Replacements in a nanobody against an addiction module antidote protein

The surface this nanobody covers on the Alloscardovia omnicolens addiction module antidote protein runs from a loop near the start of the chain onto the helices that follow. It mixes aliphatic and aromatic side chains with several acidic ones. All structures and binding effects described here are computed predictions; none come from measurements.

Target sequence: MTNEKVKLIDWNPVDYLDDEETIASYLNEAAQRENPQILLSALGDVARAYGMGKVAKSAHVNRESLYKSLSENGHPSYETVKNVLKALGFTIHIKQIETK

Starting nanobody: QVQLVESGGGLVQPGGSLRLSCAASGFTNLLYVLYWVRQAPGKGPEWLSHMNVANGKTKYTDSVKGRFTISRDNAKNTLYLQMNSLKPDDTAVYYCVAIQILGGNPEYWGQGTQVTVSS

Folding the sequences together gives this model.
Amino acid sequence: MTNEKVKLIDWNPVDYLDDEETIASYLNEAAQRENPQILLSALGDVARAYGMGKVAKSAHVNRESLYKSLSENGHPSYETVKNVLKALGFTIHIKQIETK
Amino acid sequence: QVQLVESGGGLVQPGGSLRLSCAASGFTNLLYVLYWVRQAPGKGPEWLSHMNVANGKTKYTDSVKGRFTISRDNAKNTLYLQMNSLKPDDTAVYYCVAIQILGGNPEYWGQGTQVTVSS
Repeated sequence: MTNEKVKLIDWNPVDYLDDEETIASYLNEAAQRENPQILLSALGDVARAYGMGKVAKSAHVNRESLYKSLSENGHPSYETVKNVLKALGFTIHIKQIETK
Repeated sequence: QVQLVESGGGLVQPGGSLRLSCAASGFTNLLYVLYWVRQAPGKGPEWLSHMNVANGKTKYTDSVKGRFTISRDNAKNTLYLQMNSLKPDDTAVYYCVAIQILGGNPEYWGQGTQVTVSS
């Protein structure tokens, strides 16, 4: 038997994204990862914490399309990502990579 | 490397108290949740309490609410479980478990510490 039969209760990262400082840290950490899909999945988690229907309405996108776009296999446009971030109360700042 | 080390288990009489410790190391950020989980003989694992390390918020399962208190020493990165009013049904191996919030949510388990509540 594998250790997957040792089950924790319902684990859902959404349950732990319950204040703005944690959400900001979560999104910023995800944005720094080499795999860009990590940010998309993280945005999906935050959107679910806020309410996917509410976020979709505020970002002017179809709810079902938003769910798919914010998954590990999603390929949203930059405009979609920008609108979702704005709907969540975030914006993008460009920082130079520190090499020295 | 993530490492979790529990201590503080032992034999205690019903109505007694114990304090468990979990020393955590190897995390690169605060985006993780630390759990106390127990496994009684012949039963599956049961989560008891957790702390969201990122914001310090806690939650308890109903069976231990009011009797068990979770806390954390930030300087030592150590999670505690204060167990009061212990009952024979609390007899189990107690594990410290960490789950990272970001990514694939990998689980890290300590080796466990035995708590026995018996006269």

Numbering is sequential along each chain and follows no antibody scheme. At the start, the binder's framework meets target Val6 and Leu8, CDR2 lies along target Tyr16, Asp18, Asp19 and Thr22, and CDR1 and CDR3 share target Trp11, Tyr26 and Glu29. Each round makes its replacements in the incumbent, the best design so far, and is judged against it.

When A54D+I101Y is introduced in round 1, the complex is predicted to be much weaker. In the incumbent, CDR2 Ala54 rests against target Thr22, and CDR3 Ile101 against target Trp11, Pro13 and Tyr26. The variant cannot be placed reliably, so its contacts are unknown. A carboxylate near an acidic stretch and a hydroxyl in a hydrophobic site are both plausible liabilities, but the pair does not separate them.

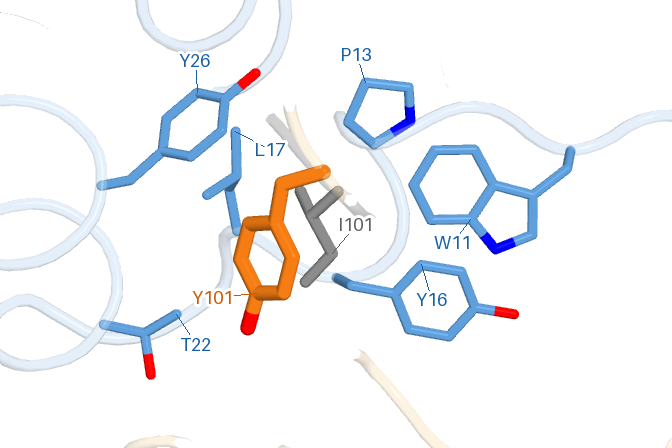
I101Y near target Trp11, Pro13 and Tyr26, with the old side chain gray, the new one orange and target residues blue. These views use one predicted model apiece and draw its polar contacts as dashes; some don't hold up in repeat predictions, and the text doesn't count them.

In round 2, the model estimates that Y35P greatly diminishes binding. Binder Tyr35, in CDR1, hydrogen-bonds to target Tyr16, and the proline variant yields no trustworthy complex. Proline removes both ring and hydroxyl, and may also distort the strand that carries them.

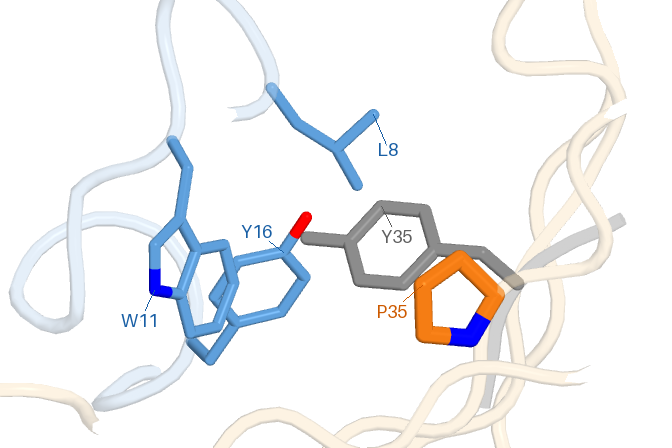
Y35P with target Leu8, Trp11 and Tyr16.

For binding to the target, L31N+L102F in round 3 is predicted to be highly detrimental. The two leucines share a target helix: CDR1 Leu31 lies against Ser25, Tyr26 and Glu29, while CDR3 Leu102 meets Tyr26, Glu29 and Ala30, and also reaches Ile38. With one made polar and the other enlarged, no dependable binding mode emerges, and either could be responsible.

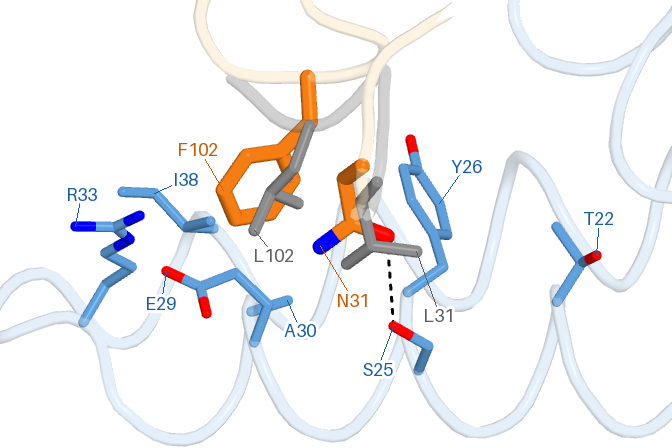
L31N+L102F near target Ser25, Tyr26, Glu29 and Ala30.

Round 4's variant, A54T+E107A, is predicted to be roughly affinity-preserving. Binder Thr54 keeps alanine's contact with target Thr22 and adds Glu21, while binder Asn55 trades a hydrogen bond to target Asp18 for one to Thr22. In CDR3, Ala107 gives up the contact that glutamate made with target Leu8. Both changes may be mild, or they may offset each other. The starting design remains the incumbent.

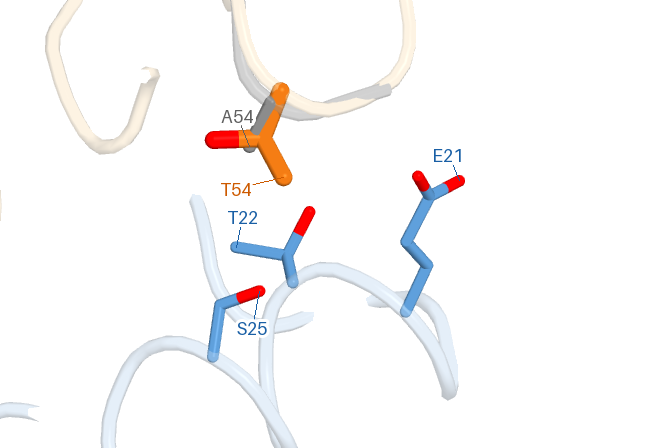
A54T beside target Glu21, Thr22 and Ser25.

The predicted effect of L31D+L102M in round 5 is strongly unfavorable, and no credible complex is obtained. Aspartate puts a negative charge where binder Leu31 lay against target Tyr26 and the acidic Glu29, which seems a poor match. Methionine keeps position 102 hydrophobic, but its own effect cannot be read here.

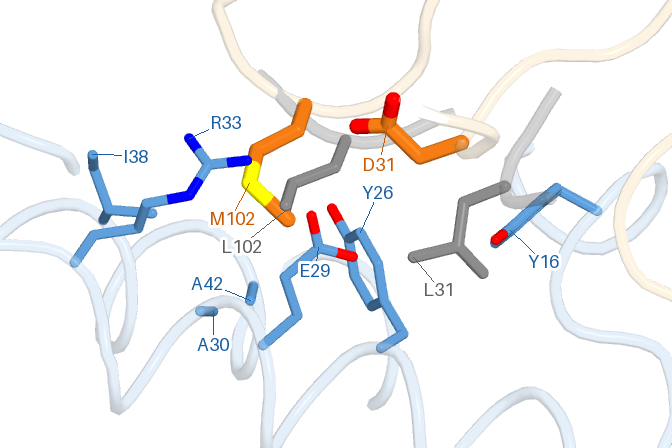
L31D+L102M near target Tyr26, Glu29, Ala30 and Ile38.

When N29T+I101F is introduced in round 6, the modelled complex is tighter. CDR1 Thr29 retains asparagine's hydrogen bond to target Glu29. Binder Phe101 keeps isoleucine's contacts with target Trp11 and Tyr26, leaves Pro13, and reaches Tyr16 and Leu17. Nearby, binder Asn55 gains a hydrogen bond to target Thr22, and Lys57 loses some contact with target Asp18. A nonpolar ring filling an aromatic hollow is an attractive explanation, although neither replacement is tested alone. Both are carried forward in the new incumbent.

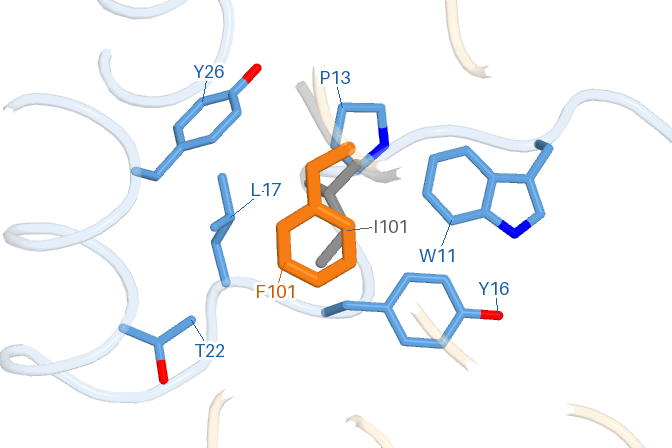
I101F among target Trp11, Tyr16, Leu17 and Tyr26.

In round 7, the model estimates that L31N+P106R sharply reduces binding. CDR3 Pro106 has no persistent contact with the target, although replacing it could loosen the loop. Asn31 again takes away the leucine that covers target Ser25, Tyr26 and Glu29. The variant's position on the target is too uncertain to read new contacts from.

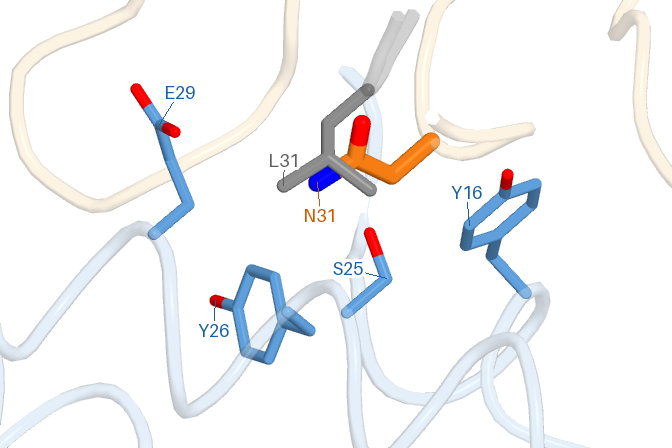
L31N with target Ser25, Tyr26 and Glu29.

For binding, N55K+L102F in round 8 is expected to be very damaging, and the model finds no convincing placement. In the incumbent, CDR2 Asn55 hydrogen-bonds to target Asp18, Asp19 and Thr22, and binder Leu102 sits against target Tyr26, Glu29, Ala30 and Arg33. Lysine suits the aspartates in charge, but may be too long to reproduce the amide's bonds. Phenylalanine may equally be a poor fit at 102, so the cause stays open.

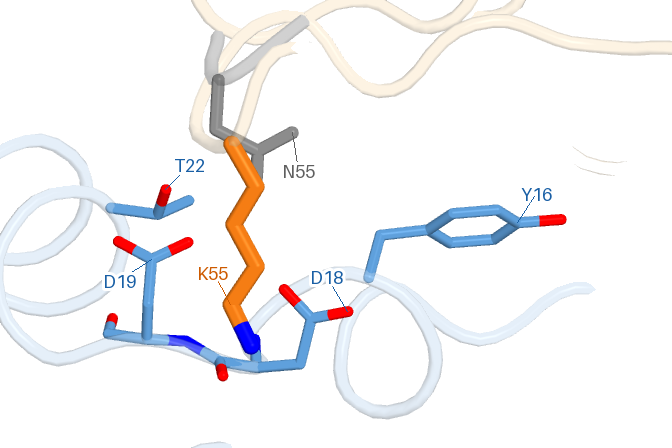
N55K, with the variant laid onto the earlier design's pose, near target Asp18, Asp19 and Thr22.

Round 9's variant, L30N, is predicted to be affinity-enhancing. CDR1 Leu30 makes no lasting target contact, and asparagine only grazes target Ser25. Elsewhere, binder Val33 gains contact with target Trp11, and binder Tyr35 with target Ile9 while losing a hydrogen bond to Trp11. Binder Thr29 now leans on target Glu29 without a hydrogen bond, and Ile99 leaves target Leu8. These exchanges do not clearly explain the gain; a polar residue may simply suit this peripheral position. L30N joins the incumbent.

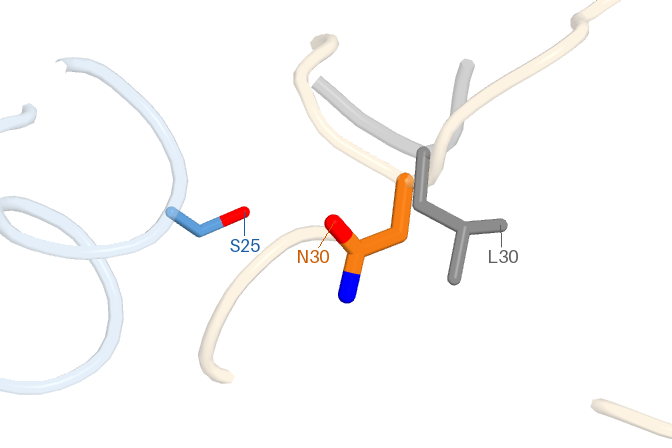
L30N beside target Ser25.

The computed effect of L31N alone, in round 10, is severely detrimental. Once more the complex cannot be modelled with confidence. Asparagine is close to leucine in size, so the likely loss is the hydrophobic cover over target Tyr26 and its neighbors Ser25 and Glu29. This replacement could account for rounds 3 and 7 without help from its partners.

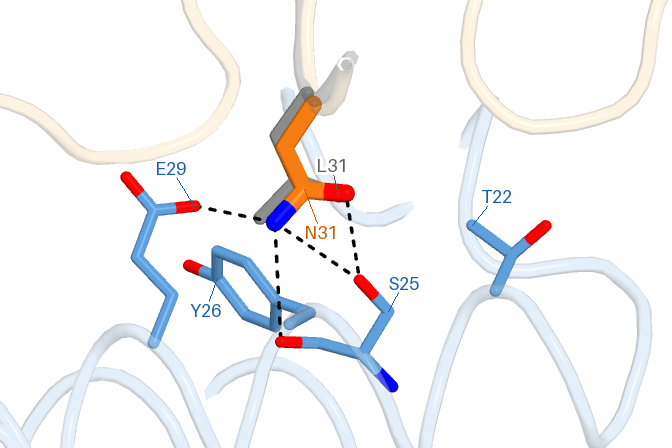
L31N facing target Thr22, Ser25, Tyr26 and Glu29.

When A54I is introduced in round 11, the predicted complex is far weaker. Isoleucine extends alanine's contact with target Thr22 to Glu21 and Ser25. However, binder Asn52 loses its backbone hydrogen bond and side contact with target Tyr16, bonding to Thr22 instead, and binder Asn55 loses its bond to target Asp18. New contacts at binder Tyr35 and Trp47 do not compensate. The bulk probably pushes CDR2 out of position, more than the smaller threonine did.

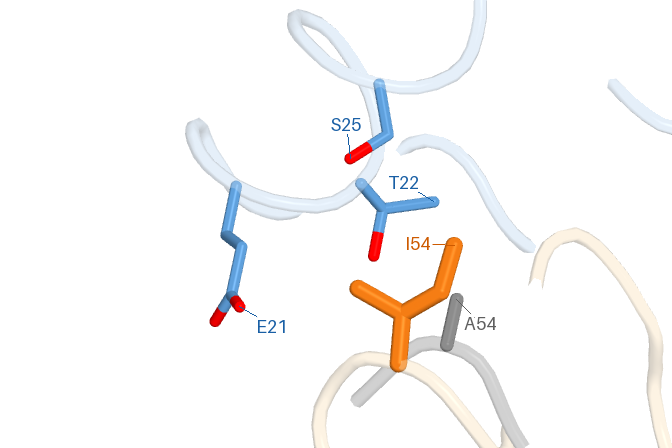
A54I against target Glu21, Thr22 and Ser25.

In round 12, the model estimates that V33I+A54I greatly weakens binding. CDR1 Val33 touches target Trp11 and Tyr16, whereas the larger Ile33 keeps only Tyr16. Binder Ile54 meets target Glu21 and Thr22, and Asn52 again exchanges its bond to the Tyr16 backbone for one to Thr22. Since A54I does comparable harm alone, little can be concluded about V33I.

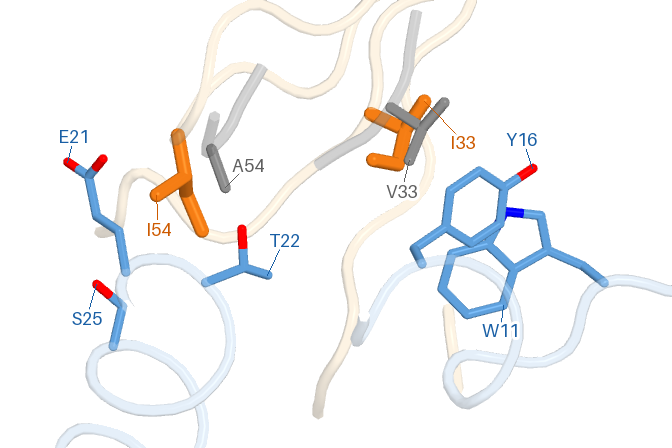
V33I+A54I with target Trp11, Tyr16, Glu21 and Thr22.

For binding to the target, L31N+E107A in round 13 is predicted to be markedly detrimental, with no reliable complex. By now binder Glu107 contacts target Lys7 and hydrogen-bonds to the backbone of Leu8 and Ile9, which an alanine side chain cannot do. Losing Leu31 is already enough to explain the result, so the value of those bonds remains unknown.

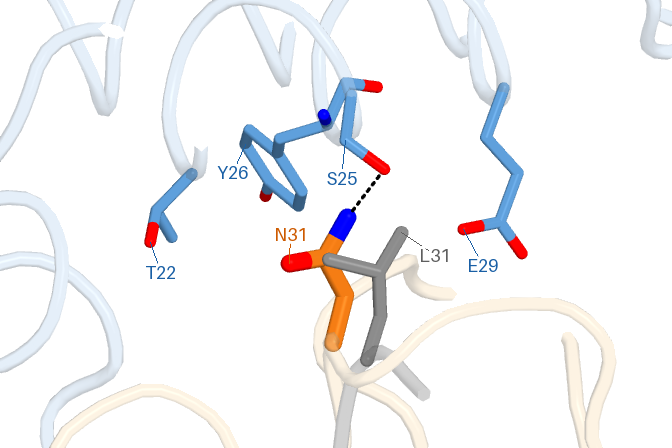
L31N near target Ser25, Tyr26 and Glu29.

Round 14's variant, F101M+L102Y, is predicted to be affinity-lowering, though less drastically than the other setbacks. Binder Met101 holds target Tyr16, Leu17 and Tyr26 but loses the ring's contacts with Trp11 and Thr22. Binder Tyr102 merely brushes target Glu29 and Arg33, giving up leucine's seat on Tyr26 and Ala30. Both positions appear to cover less hydrophobic surface, and their shares of the loss cannot be separated.

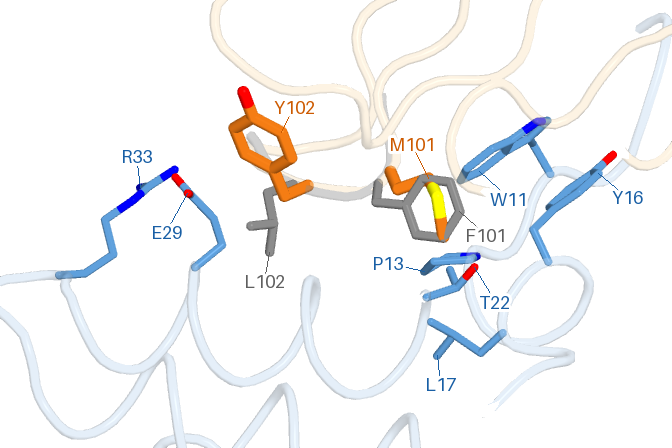
F101M+L102Y with target Trp11, Tyr16, Leu17, Glu29 and Arg33.

The modelled effect of G103P in round 15 is strongly unfavorable. CDR3 Gly103 only skims target Arg33, and proline makes a new contact with target Ile38. Yet binder Val33, Tyr35 and Val37 lose their contacts with target Trp11, Ile9 and Leu8, respectively. Proline's restricted backbone may reshape CDR3 and shift the whole nanobody, at a cost greater than the local gain.

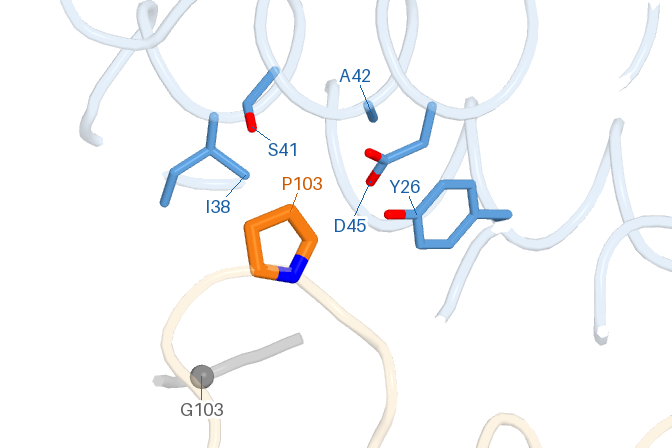
G103P, with the old binder laid onto the new pose, near target Tyr26, Ile38 and Ala42.

When Y35I+I99L is introduced in round 16, the computed complex is much weaker. Binder Ile35 touches target Trp11 but loses tyrosine's contact with Ile9 and hydrogen bond to Tyr16. In CDR3, Leu99 keeps only Trp11 of the Ile9 and Trp11 pair that isoleucine covered. Binder Val33, Val37 and Asn52 also lose contacts. Together with round 2, this suggests that tyrosine matters at 35, though I99L may contribute.

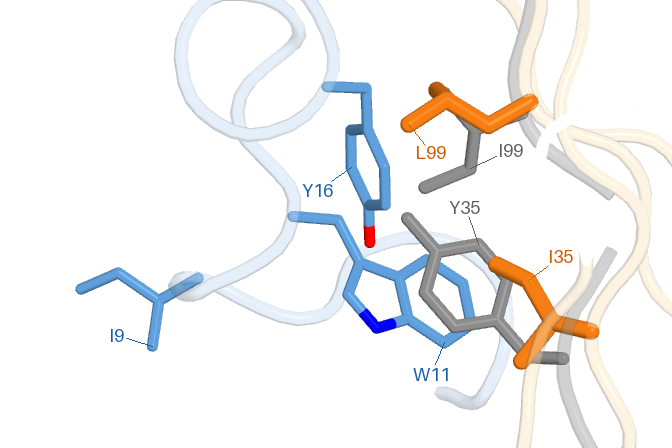
Y35I+I99L with target Ile9, Trp11 and Tyr16.

In round 17, the model estimates that L31F substantially diminishes binding. Phenylalanine meets the same target residues as leucine: Ser25, Tyr26 and Glu29. Binder Phe101 gains a backbone hydrogen bond to target Tyr26 and Leu102 reaches target Ile38, among other shifts, but binder Thr29, Val33 and Val37 lose target Glu29, Trp11 and Leu8. Hydrophobicity alone is evidently insufficient at 31, where the larger ring may unseat other parts of the interface.

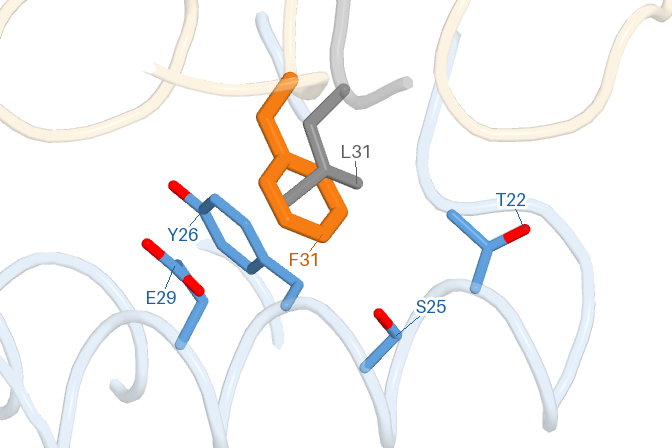
L31F against target Ser25, Tyr26 and Glu29.

For binding, G103D+P106V in round 18 is predicted to be about neutral. Binder Asp103 drops glycine's faint contact with target Arg33, and Val106, like proline, has no sustained target contact. Binder Asn105 loses its hold on target Trp11 and Lys57 its bond to the Asp18 backbone, with little apparent net cost. Position 103 thus seems not to require glycine, which points to proline itself as the trouble in round 15. The incumbent stays.

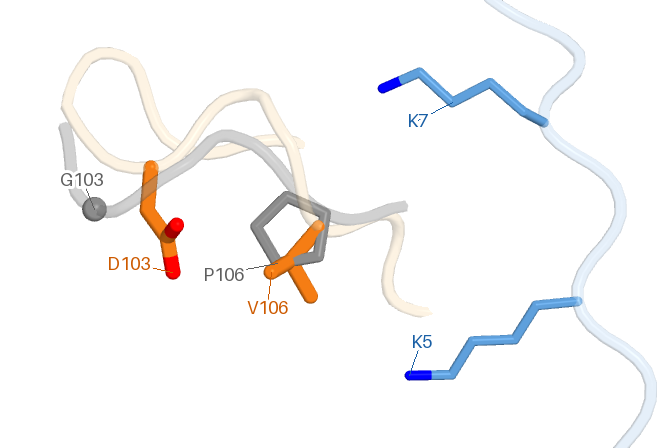
G103D+P106V with target Lys5 and Lys7.

The best design overall comes from round 9 and carries N29T+L30N+I101F. It is predicted to bind much better than the starting nanobody, with moderate confidence in the modelled interface.

Final nanobody: QVQLVESGGGLVQPGGSLRLSCAASGFTTNLYVLYWVRQAPGKGPEWLSHMNVANGKTKYTDSVKGRFTISRDNAKNTLYLQMNSLKPDDTAVYYCVAIQFLGGNPEYWGQGTQVTVSS

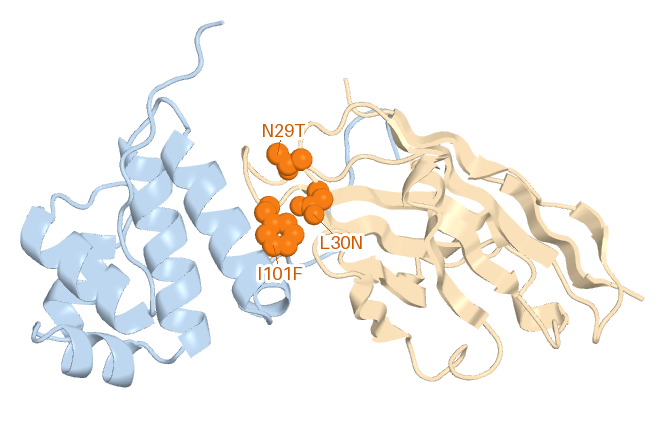
The whole final complex, with the target pale blue, the binder pale orange and the side chains that differ from the start as orange spheres.

The predictions favor closely fitted nonpolar side chains over target Trp11, Tyr16, Leu17 and Tyr26. The clearest preference is for leucine at binder position 31, where both a polar and a larger replacement fare badly on their own. Phenylalanine at 101 and leucine at 102 are also favored, on evidence from paired replacements. Binder Tyr35 offers a ring for target Ile9 and a hydroxyl for Tyr16, supported by Val33 and Ile99 over Trp11.

Along target Tyr16 to Asp19, the favored design keeps the hydrogen bonds of binder Asn52 and Asn55 and the salt bridge from Lys57 to Asp18, with a small residue at 54 apparently leaving them room. At the edge, asparagine is preferred to leucine at binder position 30, and positions 103 and 106 show some tolerance. The predictions argue against isoleucine at 54, proline at 35 or 103, and added bulk that wins a local contact while disturbing the rest of the interface.